Nanobody substitutions at the surface of YjaB

The target is YjaB, a putative N-acetyltransferase from Pseudomonadota. Its site spans helices, strands and loops, combining an aromatic, hydrophobic patch with an acidic loop.

Target sequence: MKHAHGATVRAYSDTADRMQLAEIWLDASRIGHPFLTEEDLLAQQAKVRDVYLPQAENWVAEIDGKPAGFIGLIDNFIGGLFVAPAAHGHGLGKALVLHAAKLKGALEVEVYADNLSAVAFYQRMGFVELLRHAHDDEGRPLEVIRMRRAA

Starting nanobody, numbered sequentially along the chain: QVQLQESGGGLVQAGGSLRLTCALSERISRGFVVGWFRQPPGKEREFVASLFWVRGTTHYTDSVKGRFTISRDNAENTLYLQMNSLKTEDTAVYYCAAERVGNIQLPSFKYYWGQGTQVTVSS

Predicted structure:
């Protein structure tokens, strides 16, 4: 299945992709998590690499044969959607969401409300707010939005 | 807030059975790994069993395989540990635990713990 500019979406390969996807997560998260220090980001990257990626259902977006983004699914919940900053503007996020929707039907996601670009992206993809918490599950005063896209 | 509350501990004879229950707050969701740890007298807390909530995938420490079963009830938001063929070596304080692993768009720094429930296996 082809997407703009030679992009393709394929299944994750743990042996080939784990390190590269963890790096994509890190690069994108420096922009998307402004309250985290570099030390915190590196600690979270280790969890993404060693705990999340082996367990989630991951799909990889490539440009010219190289991983440039991924979506990780827990059933119909988007556990993560990340595009390498250098690959922005190629519609990879949309391609990944549409791929997940084809597989799962309805989708759900949870994001910090202050991540304005992420919220705007999901709204453009047809997600609507289901509910909102004033604090995250760890008790921080960081508002969290649960959003859903109908099948 | 994320909260866990264990129950079901007690005194039991070797060879007997107990079922531990952990009531989970509704903030525990499908992106969590939940499980049981135990702390035997004079020893460090050690892993017993875990369950990835959404998939039901389980893992067990070797010493309990075939004797203990971890399970969940989605409707009651409850985690169980069925302990059969108990041995005196199973005597410990048992803790319910949880970690959010399935949402990497929200950073996770906490492991959540219950207060513990005592299990004593007498010979």
């Amino acid at each position: 299945m082809k997407h703009a500019h030679g992009a393709t979406v394929r299944a994750y390969s743990d042996t080939a992709d784990r390190m590269q996807l963890a790096e994509i997560w890190l690069d994108a998260s420096r922009i998307g998590h402004p309250f985290l220090t570099e030390e915190d980001l590196l600690a979270q990257q280790a969890k993404v690499r060693d705990v999340y990626l082996p367990q989630a259902e991951n799909w990889v977006a490539e440009i010219d044969g190289k991983p440039a983004g991924f979506i990780g699914l827990i059933d119909n919940f988007i556990g993560g959607l990340f595009v390498a900053p250098a690959a922005h503007g190629h519609g990879l996020g949309k391609a990944l969401v549409l791929h997940a929707a084809k597989l799962k039907g309805a989708l759900e996601v949870e994001v910090y409300a202050d991540n304005l670009s992420a919220v705007a992206f999901y709204q453009r993809m047809g997600f609507v707010e289901l509910l909102r918490h004033a604090h995250d599950d760890e008790g921080r005063p960081l508002e969290v939005i649960r959003m859903r896209r109908a099948a | 807030q994320v909260q866990l509350q264990e129950s079901g501990g007690g005194l039991v004879q070797a060879g007997g059975s107990l079922r531990l229950t952990c009531a989970l707050s509704e903030r525990i969701s499908r992106g969590f790994v939940v499980g049981w740890f135990r702390q035997p007298p004079g020893k460090e807390r050690e892993f017993v069993a875990s369950l990835f909530w959404v998939r039901g995938t389980t893992h067990y420490t070797d010493s309990v395989k075939g004797r203990f079963t971890i399970s969940r009830d989605n409707a009651e938001n409850t985690l169980y540990l069925q302990m059969n063929s108990l041995k005196t070596e199973d005597t410990a304080v048992y803790y319910c635990a949880a970690e959010r692993v399935g949402n990497i768009q929200l950073p996770s720094f906490k492991y959540y713990w219950g207060q513990g429930t005592q299990v004593t296996v007498s010979s």

The structures and outcomes here are all computed predictions, and none has been checked by experiment. Each mutant is made from the best nanobody so far, the incumbent, and its substitutions carry forward only if it does better.

1. How does Gly102Tyr, in the binder's CDR3 loop, affect binding? It probably underperforms the incumbent. Glycine lies lightly against target Tyr52, Ile74, Phe77 and Gly79, whereas tyrosine rests only on Phe77. Binder Arg100 also loses its salt bridge to target Glu138, suggesting that the ring displaces the loop.

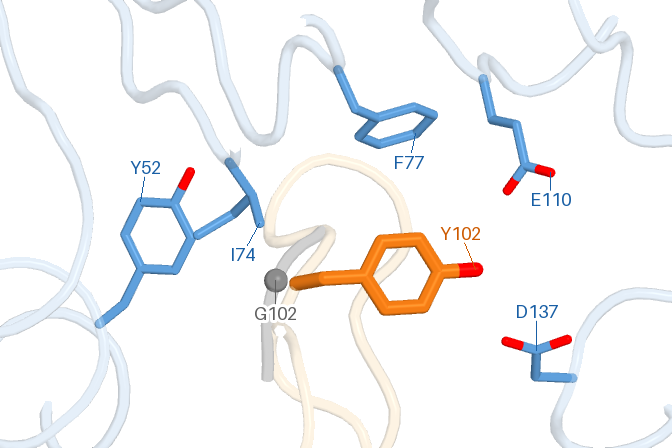
Gly102Tyr, with the old residue gray, the new orange, and target Tyr52, Ile74 and Phe77 blue. Dashes in these pictures mark polar contacts in a single prediction; only those that persist from model to model count as bonds in the text.

2. Which binds more tightly, Gly102Asn or the incumbent? The incumbent, by prediction. Asparagine settles against target Ile74 and Phe77, but the same salt bridge disappears. Even a modest side chain may crowd this spot.

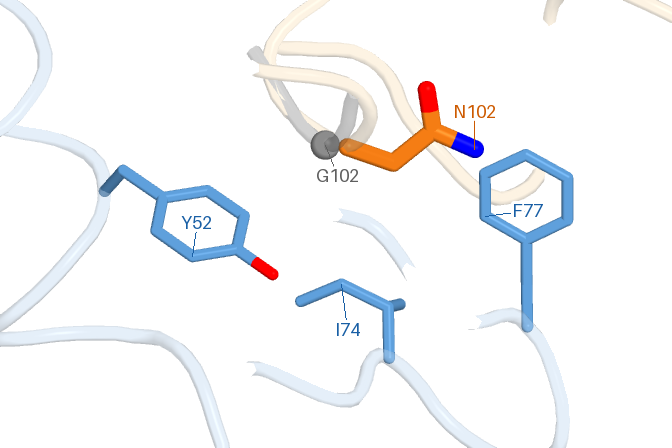
Gly102Asn beside target Tyr52, Ile74 and Phe77.

3. Does Phe52Thr, in CDR2, leave binding increased, decreased or unchanged? Predicted binding is about unchanged. Hydrophobic contact with target Ile74 gives way to a hydrogen bond with target Gln55, plausibly an even trade.

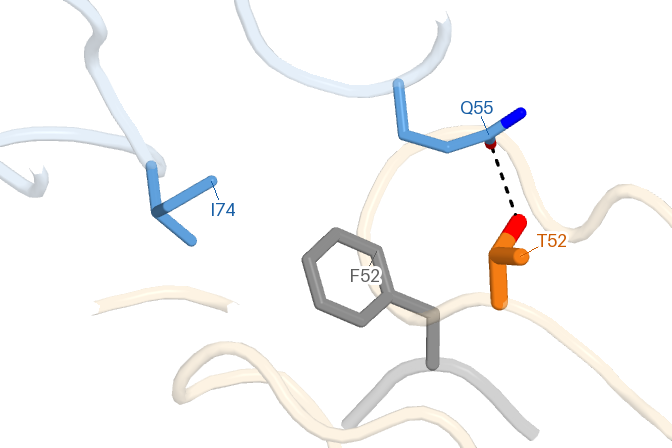
Phe52Thr with target Gln55 and Ile74.

4. What do Phe52Val, Val54Met and Phe109Tyr do together? The mutant probably falls far below the incumbent. Binder Phe52 and Val54 originally lean on target Ile74, and binder Phe109 on target Leu36, Asp40 and Gln44. The mutant cannot be placed reliably, so contacts cannot show which substitution hurts.

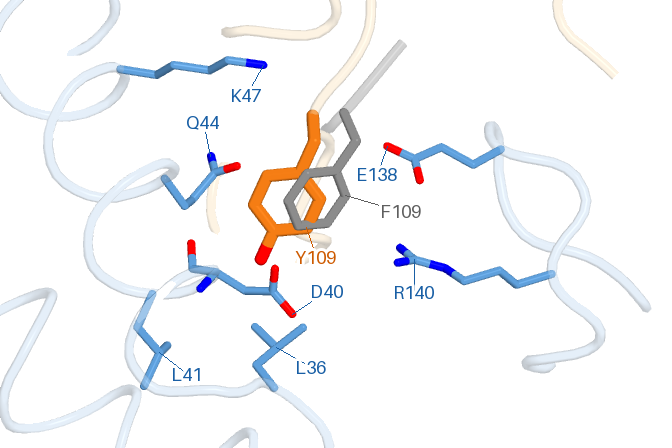
Phe109Tyr near target Leu36, Asp40 and Gln44.

5. Which holds tighter, the incumbent or Arg100Ser with Phe109Pro? The incumbent is expected to. Serine gives up arginine's salt bridges to target Asp137 and Glu138. Proline, lacking an amide hydrogen, loses the backbone bond to Glu138, though it gains one to target Lys47. Either loss could matter.

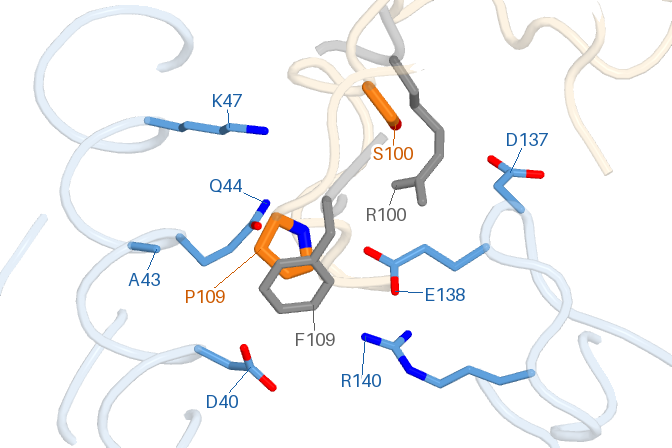
Arg100Ser and Phe109Pro with target Lys47, Asp137 and Glu138.

6. Does binding rise, fall or hold with Asn103Phe and Ser108Gln? It is predicted to fall sharply. In the incumbent, Asn103 meets target Phe77, while Ser108 hydrogen-bonds to target Gln44, Lys47 and Glu138. Larger residues may not fit, but no dependable structure emerges to confirm that.

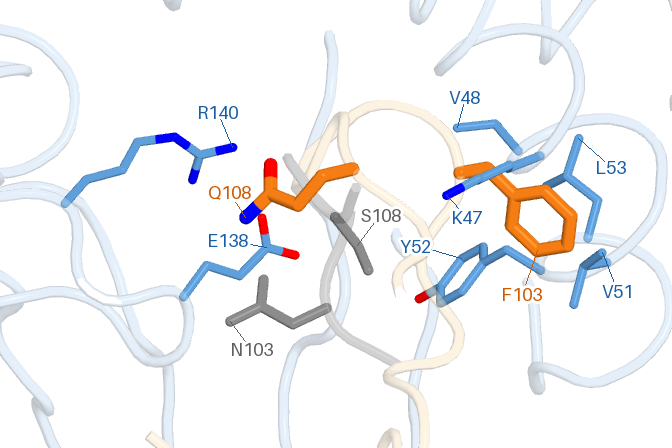
Asn103Phe and Ser108Gln laid onto the earlier pose, near target Lys47, Tyr52 and Glu138.

7. How does the binder fare with Ile28Val, Phe32Trp and Tyr111Pro? It probably matches the incumbent. Of the old residues, only Phe32 grazes the target, at Asp137, and none of the replacements makes lasting contact, which may explain the tolerance.

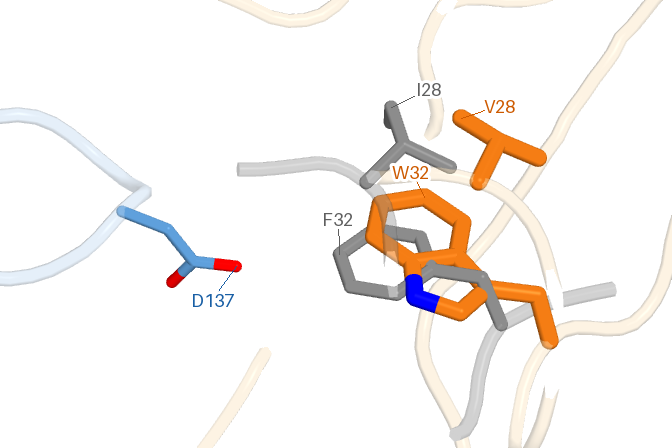
Ile28Val and Phe32Trp with target Asp137.

8. Is the incumbent or a mutant with Leu106Ala, Ser108Lys and Lys110Pro the tighter binder? The incumbent, by a wide predicted margin. Its Leu106 lies against target Val111, Tyr112 and Val144, and its Ser108 and Lys110 hydrogen-bond to target Glu138. All these contacts are at risk, although the mutant's placement is uncertain.

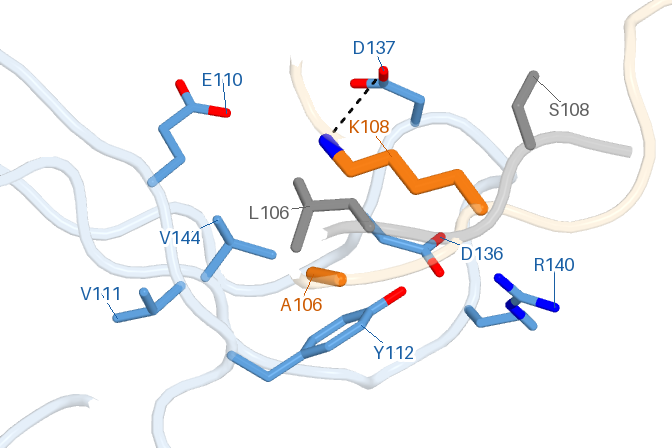
Leu106Ala and Ser108Lys near target Val111, Tyr112 and Val144.

9. Does Val33Asn, in CDR1, strengthen binding, weaken it or neither? Predicted binding increases, making this the incumbent. Valine only brushes target Gln55, and asparagine has no steady partner. Binder Asn103 gains a hydrogen bond to target Glu110, but binder Arg100 loses its bridge to target Glu138, so the contacts offer no clear explanation.

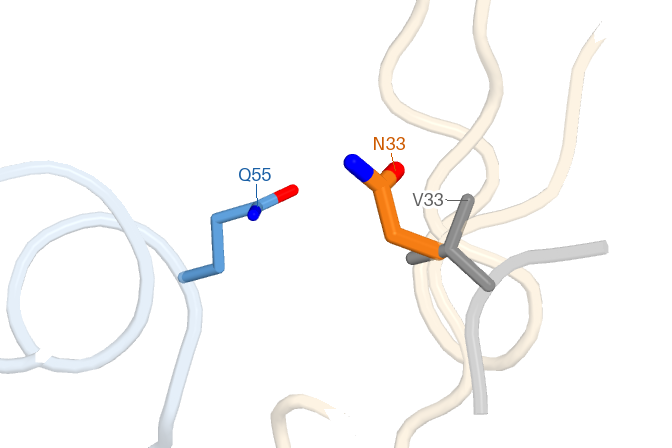
Val33Asn with target Gln55.

10. What follows from Ser29Gly, Ser108Pro and Phe109Arg? The mutant probably does far worse than the incumbent. Position 29 stays off the target. Proline loses serine's hydrogen bonds to target Gln44, Lys47 and Glu138, while arginine leaves target Ala43 and Gln44 and lies against Glu138 without the former backbone bond. Together they seem to loosen this stretch of CDR3.

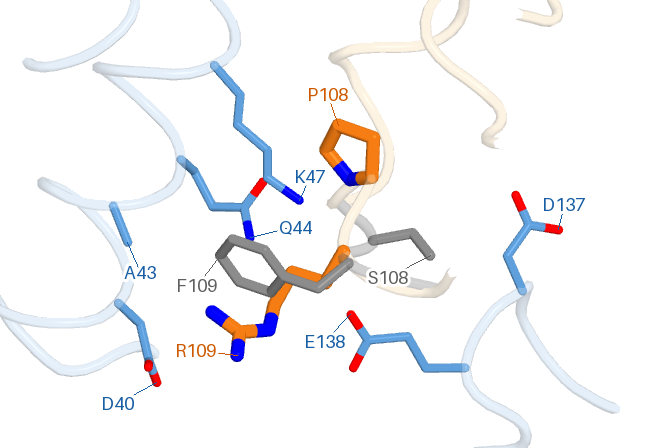
Ser108Pro and Phe109Arg with target Ala43, Gln44, Lys47 and Glu138.

11. Which binds better, the incumbent or the combination of Gly102Ile, Ile104Leu and Ser108Thr? The prediction strongly favors the incumbent. Its Ile104 nestles among target Trp25, Val48, Tyr52, Phe70 and Phe82, where even an isomer might fit poorly. With no trustworthy mutant structure, added bulk at 102 or 108 is equally suspect.

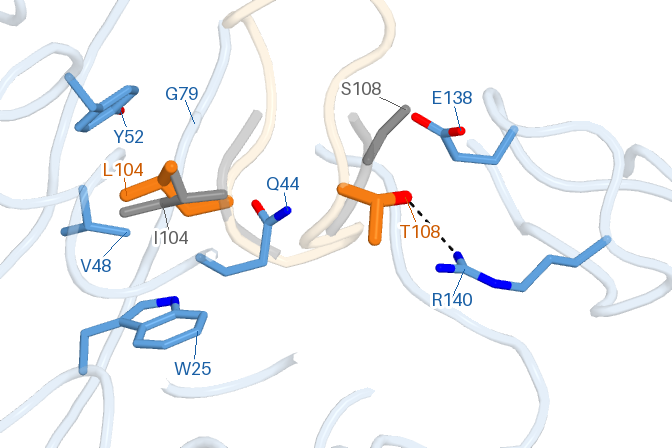
Ile104Leu and Ser108Thr near target Trp25, Val48, Tyr52 and Glu138.

12. Is binding increased, decreased or unchanged by Gly31Gln with Trp53Leu? Increased, as modelled, and both join the incumbent. Glycine hardly reaches target Ile74, whereas glutamine lies across Ile74 and Phe77. Position 53 has no lasting contact before or after. Better coverage of the hydrophobic patch may help, but neither substitution is tested alone.

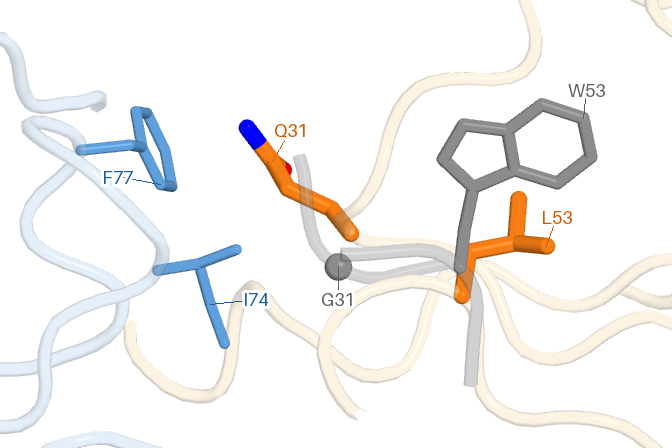
Gly31Gln and Trp53Leu with target Ile74 and Phe77.

13. How do Arg27Ala and Gln105Gly affect the binder? The mutant probably equals the incumbent. Arginine only skims target His133, and alanine has no steady contact. Glycine drops glutamine's contacts with target Gly80 and Leu81 but keeps the backbone bonds to target His33 and Gly79, suggesting that the main chain matters most here.

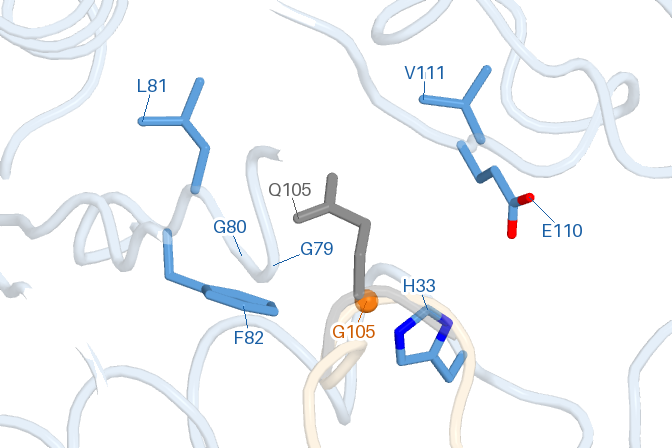
Gln105Gly beside target His33, Gly79, Gly80 and Leu81.

14. Which grips more tightly, the incumbent or a mutant with Ile28Val, Asn33Val and Leu106Asn? The mutant is predicted to, and it takes over, returning position 33 to valine. Leucine's spread across target Glu110, Val111, Tyr112 and Val144 narrows to asparagine's packing and hydrogen bond with Tyr112. That polar bond may help, though positions 28 and 33 could contribute without touching the target.

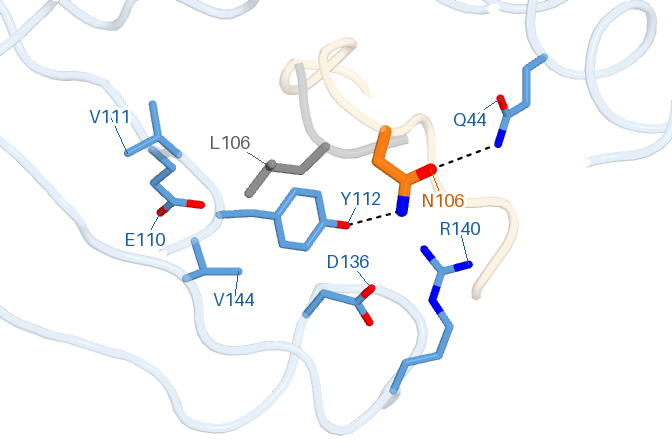
Leu106Asn with target Glu110, Val111, Tyr112 and Val144.

15. Do Gly102Asp and Tyr112Trp raise, lower or preserve affinity? Computed affinity drops steeply. Aspartate presses on target Ile74 and Phe77, while binder Gln31 loses both, so a charge may be intruding on a hydrophobic surface. Tryptophan loses tyrosine's faint contact with target Asp137.

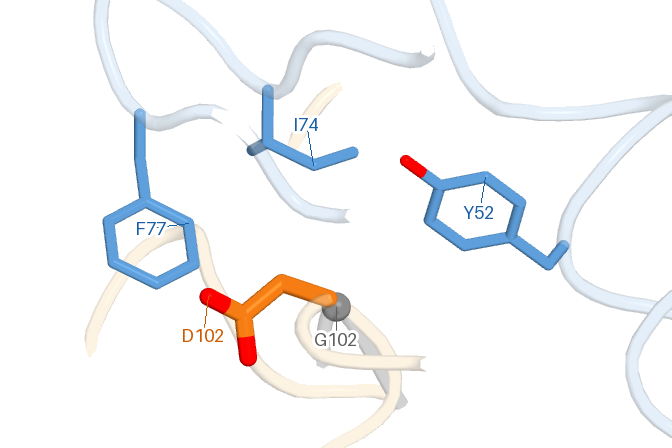
Gly102Asp beside target Tyr52, Ile74 and Phe77.

16. What does Phe109Leu do? It probably underperforms the incumbent. Leucine keeps contact with target Gln44 and Lys47 and the backbone bond to target Glu138, but no longer reaches target Ala43. The broader ring seems to cover this helix better.

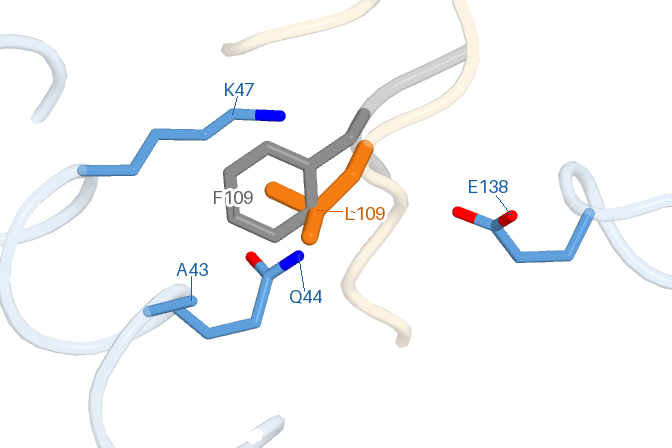
Phe109Leu with target Ala43, Gln44, Lys47 and Glu138.

17. Which binds more strongly, a mutant with Phe52Trp, Ser108Asn and Tyr112Arg, or the incumbent? The incumbent is expected to, by far. Tryptophan adds contact with target Tyr52, and arginine bonds to the backbone of target Asp137. Asparagine, however, forfeits serine's hydrogen bonds to target Lys47 and Glu138, a plausible but unisolated cause.

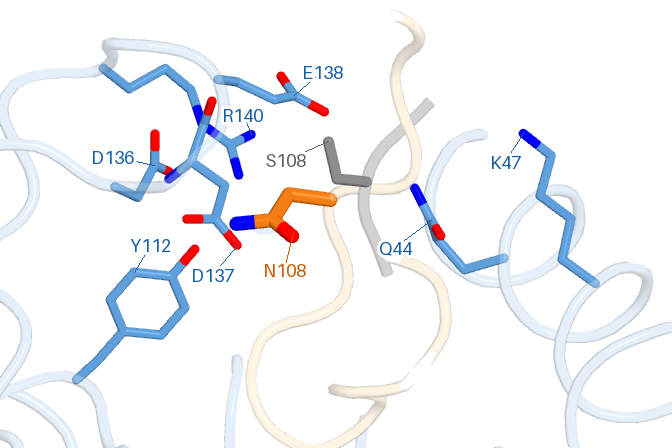
Ser108Asn near target Lys47, Asp137 and Glu138.

18. Does binding rise, fall or hold with Thr57Met, Gly102Trp and Asn103Arg? It falls greatly in the prediction. Methionine lacks the hydroxyl of threonine, which bonds to target Gln55, and bulky residues replace small ones near target Gly79. Crowding is a reasonable guess, but the mutant's binding geometry is unresolved.

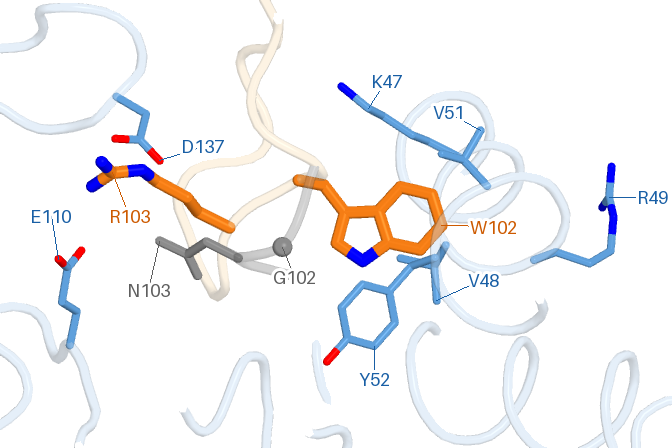
Gly102Trp and Asn103Arg laid onto the earlier pose, near target Val51, Tyr52 and Glu110.

The best design is mutant 14, predicted to bind far better than the start. It carries Ile28Val, Gly31Gln, Trp53Leu and Leu106Asn, and its interface is modelled with confidence.

Final sequence: QVQLQESGGGLVQAGGSLRLTCALSERVSRQFVVGWFRQPPGKEREFVASLFLVRGTTHYTDSVKGRFTISRDNAENTLYLQMNSLKTEDTAVYYCAAERVGNIQNPSFKYYWGQGTQVTVSS

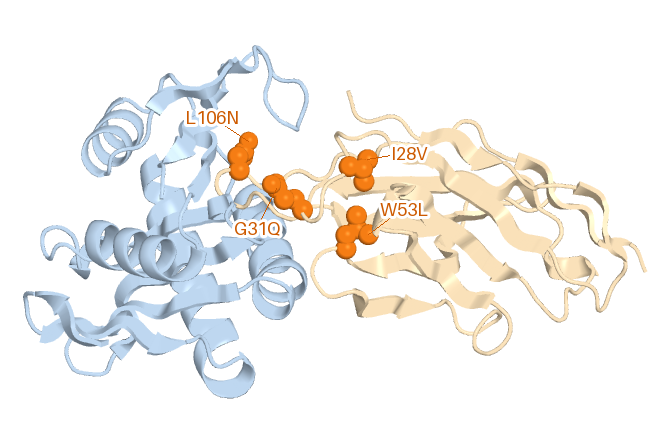
The final complex, target pale blue and binder pale orange, with side chains that differ from the start as orange spheres.

What, then, does YjaB want from a binder? The predictions favor an interface centered on CDR3, with hydrophobic Ile104 in the target's aromatic patch, a phenyl ring at 109 along the helix bearing target Gln44, and Arg100 paired with target Glu110 and Asp137. The favored design also sets polar Asn106 against target Tyr112 and Gln31 over target Ile74 and Phe77, though each arrives with other substitutions. Its CDR2 gathers around target Gln55.

The predictions also favor keeping binder Gly102 and the small, hydrogen-bonding Ser108. Every mutant that replaces either fares worse, although 108 is never changed alone. Avoid bulk at those positions, and be wary of giving up the ring at 109 or the bonds to the target's acidic loop.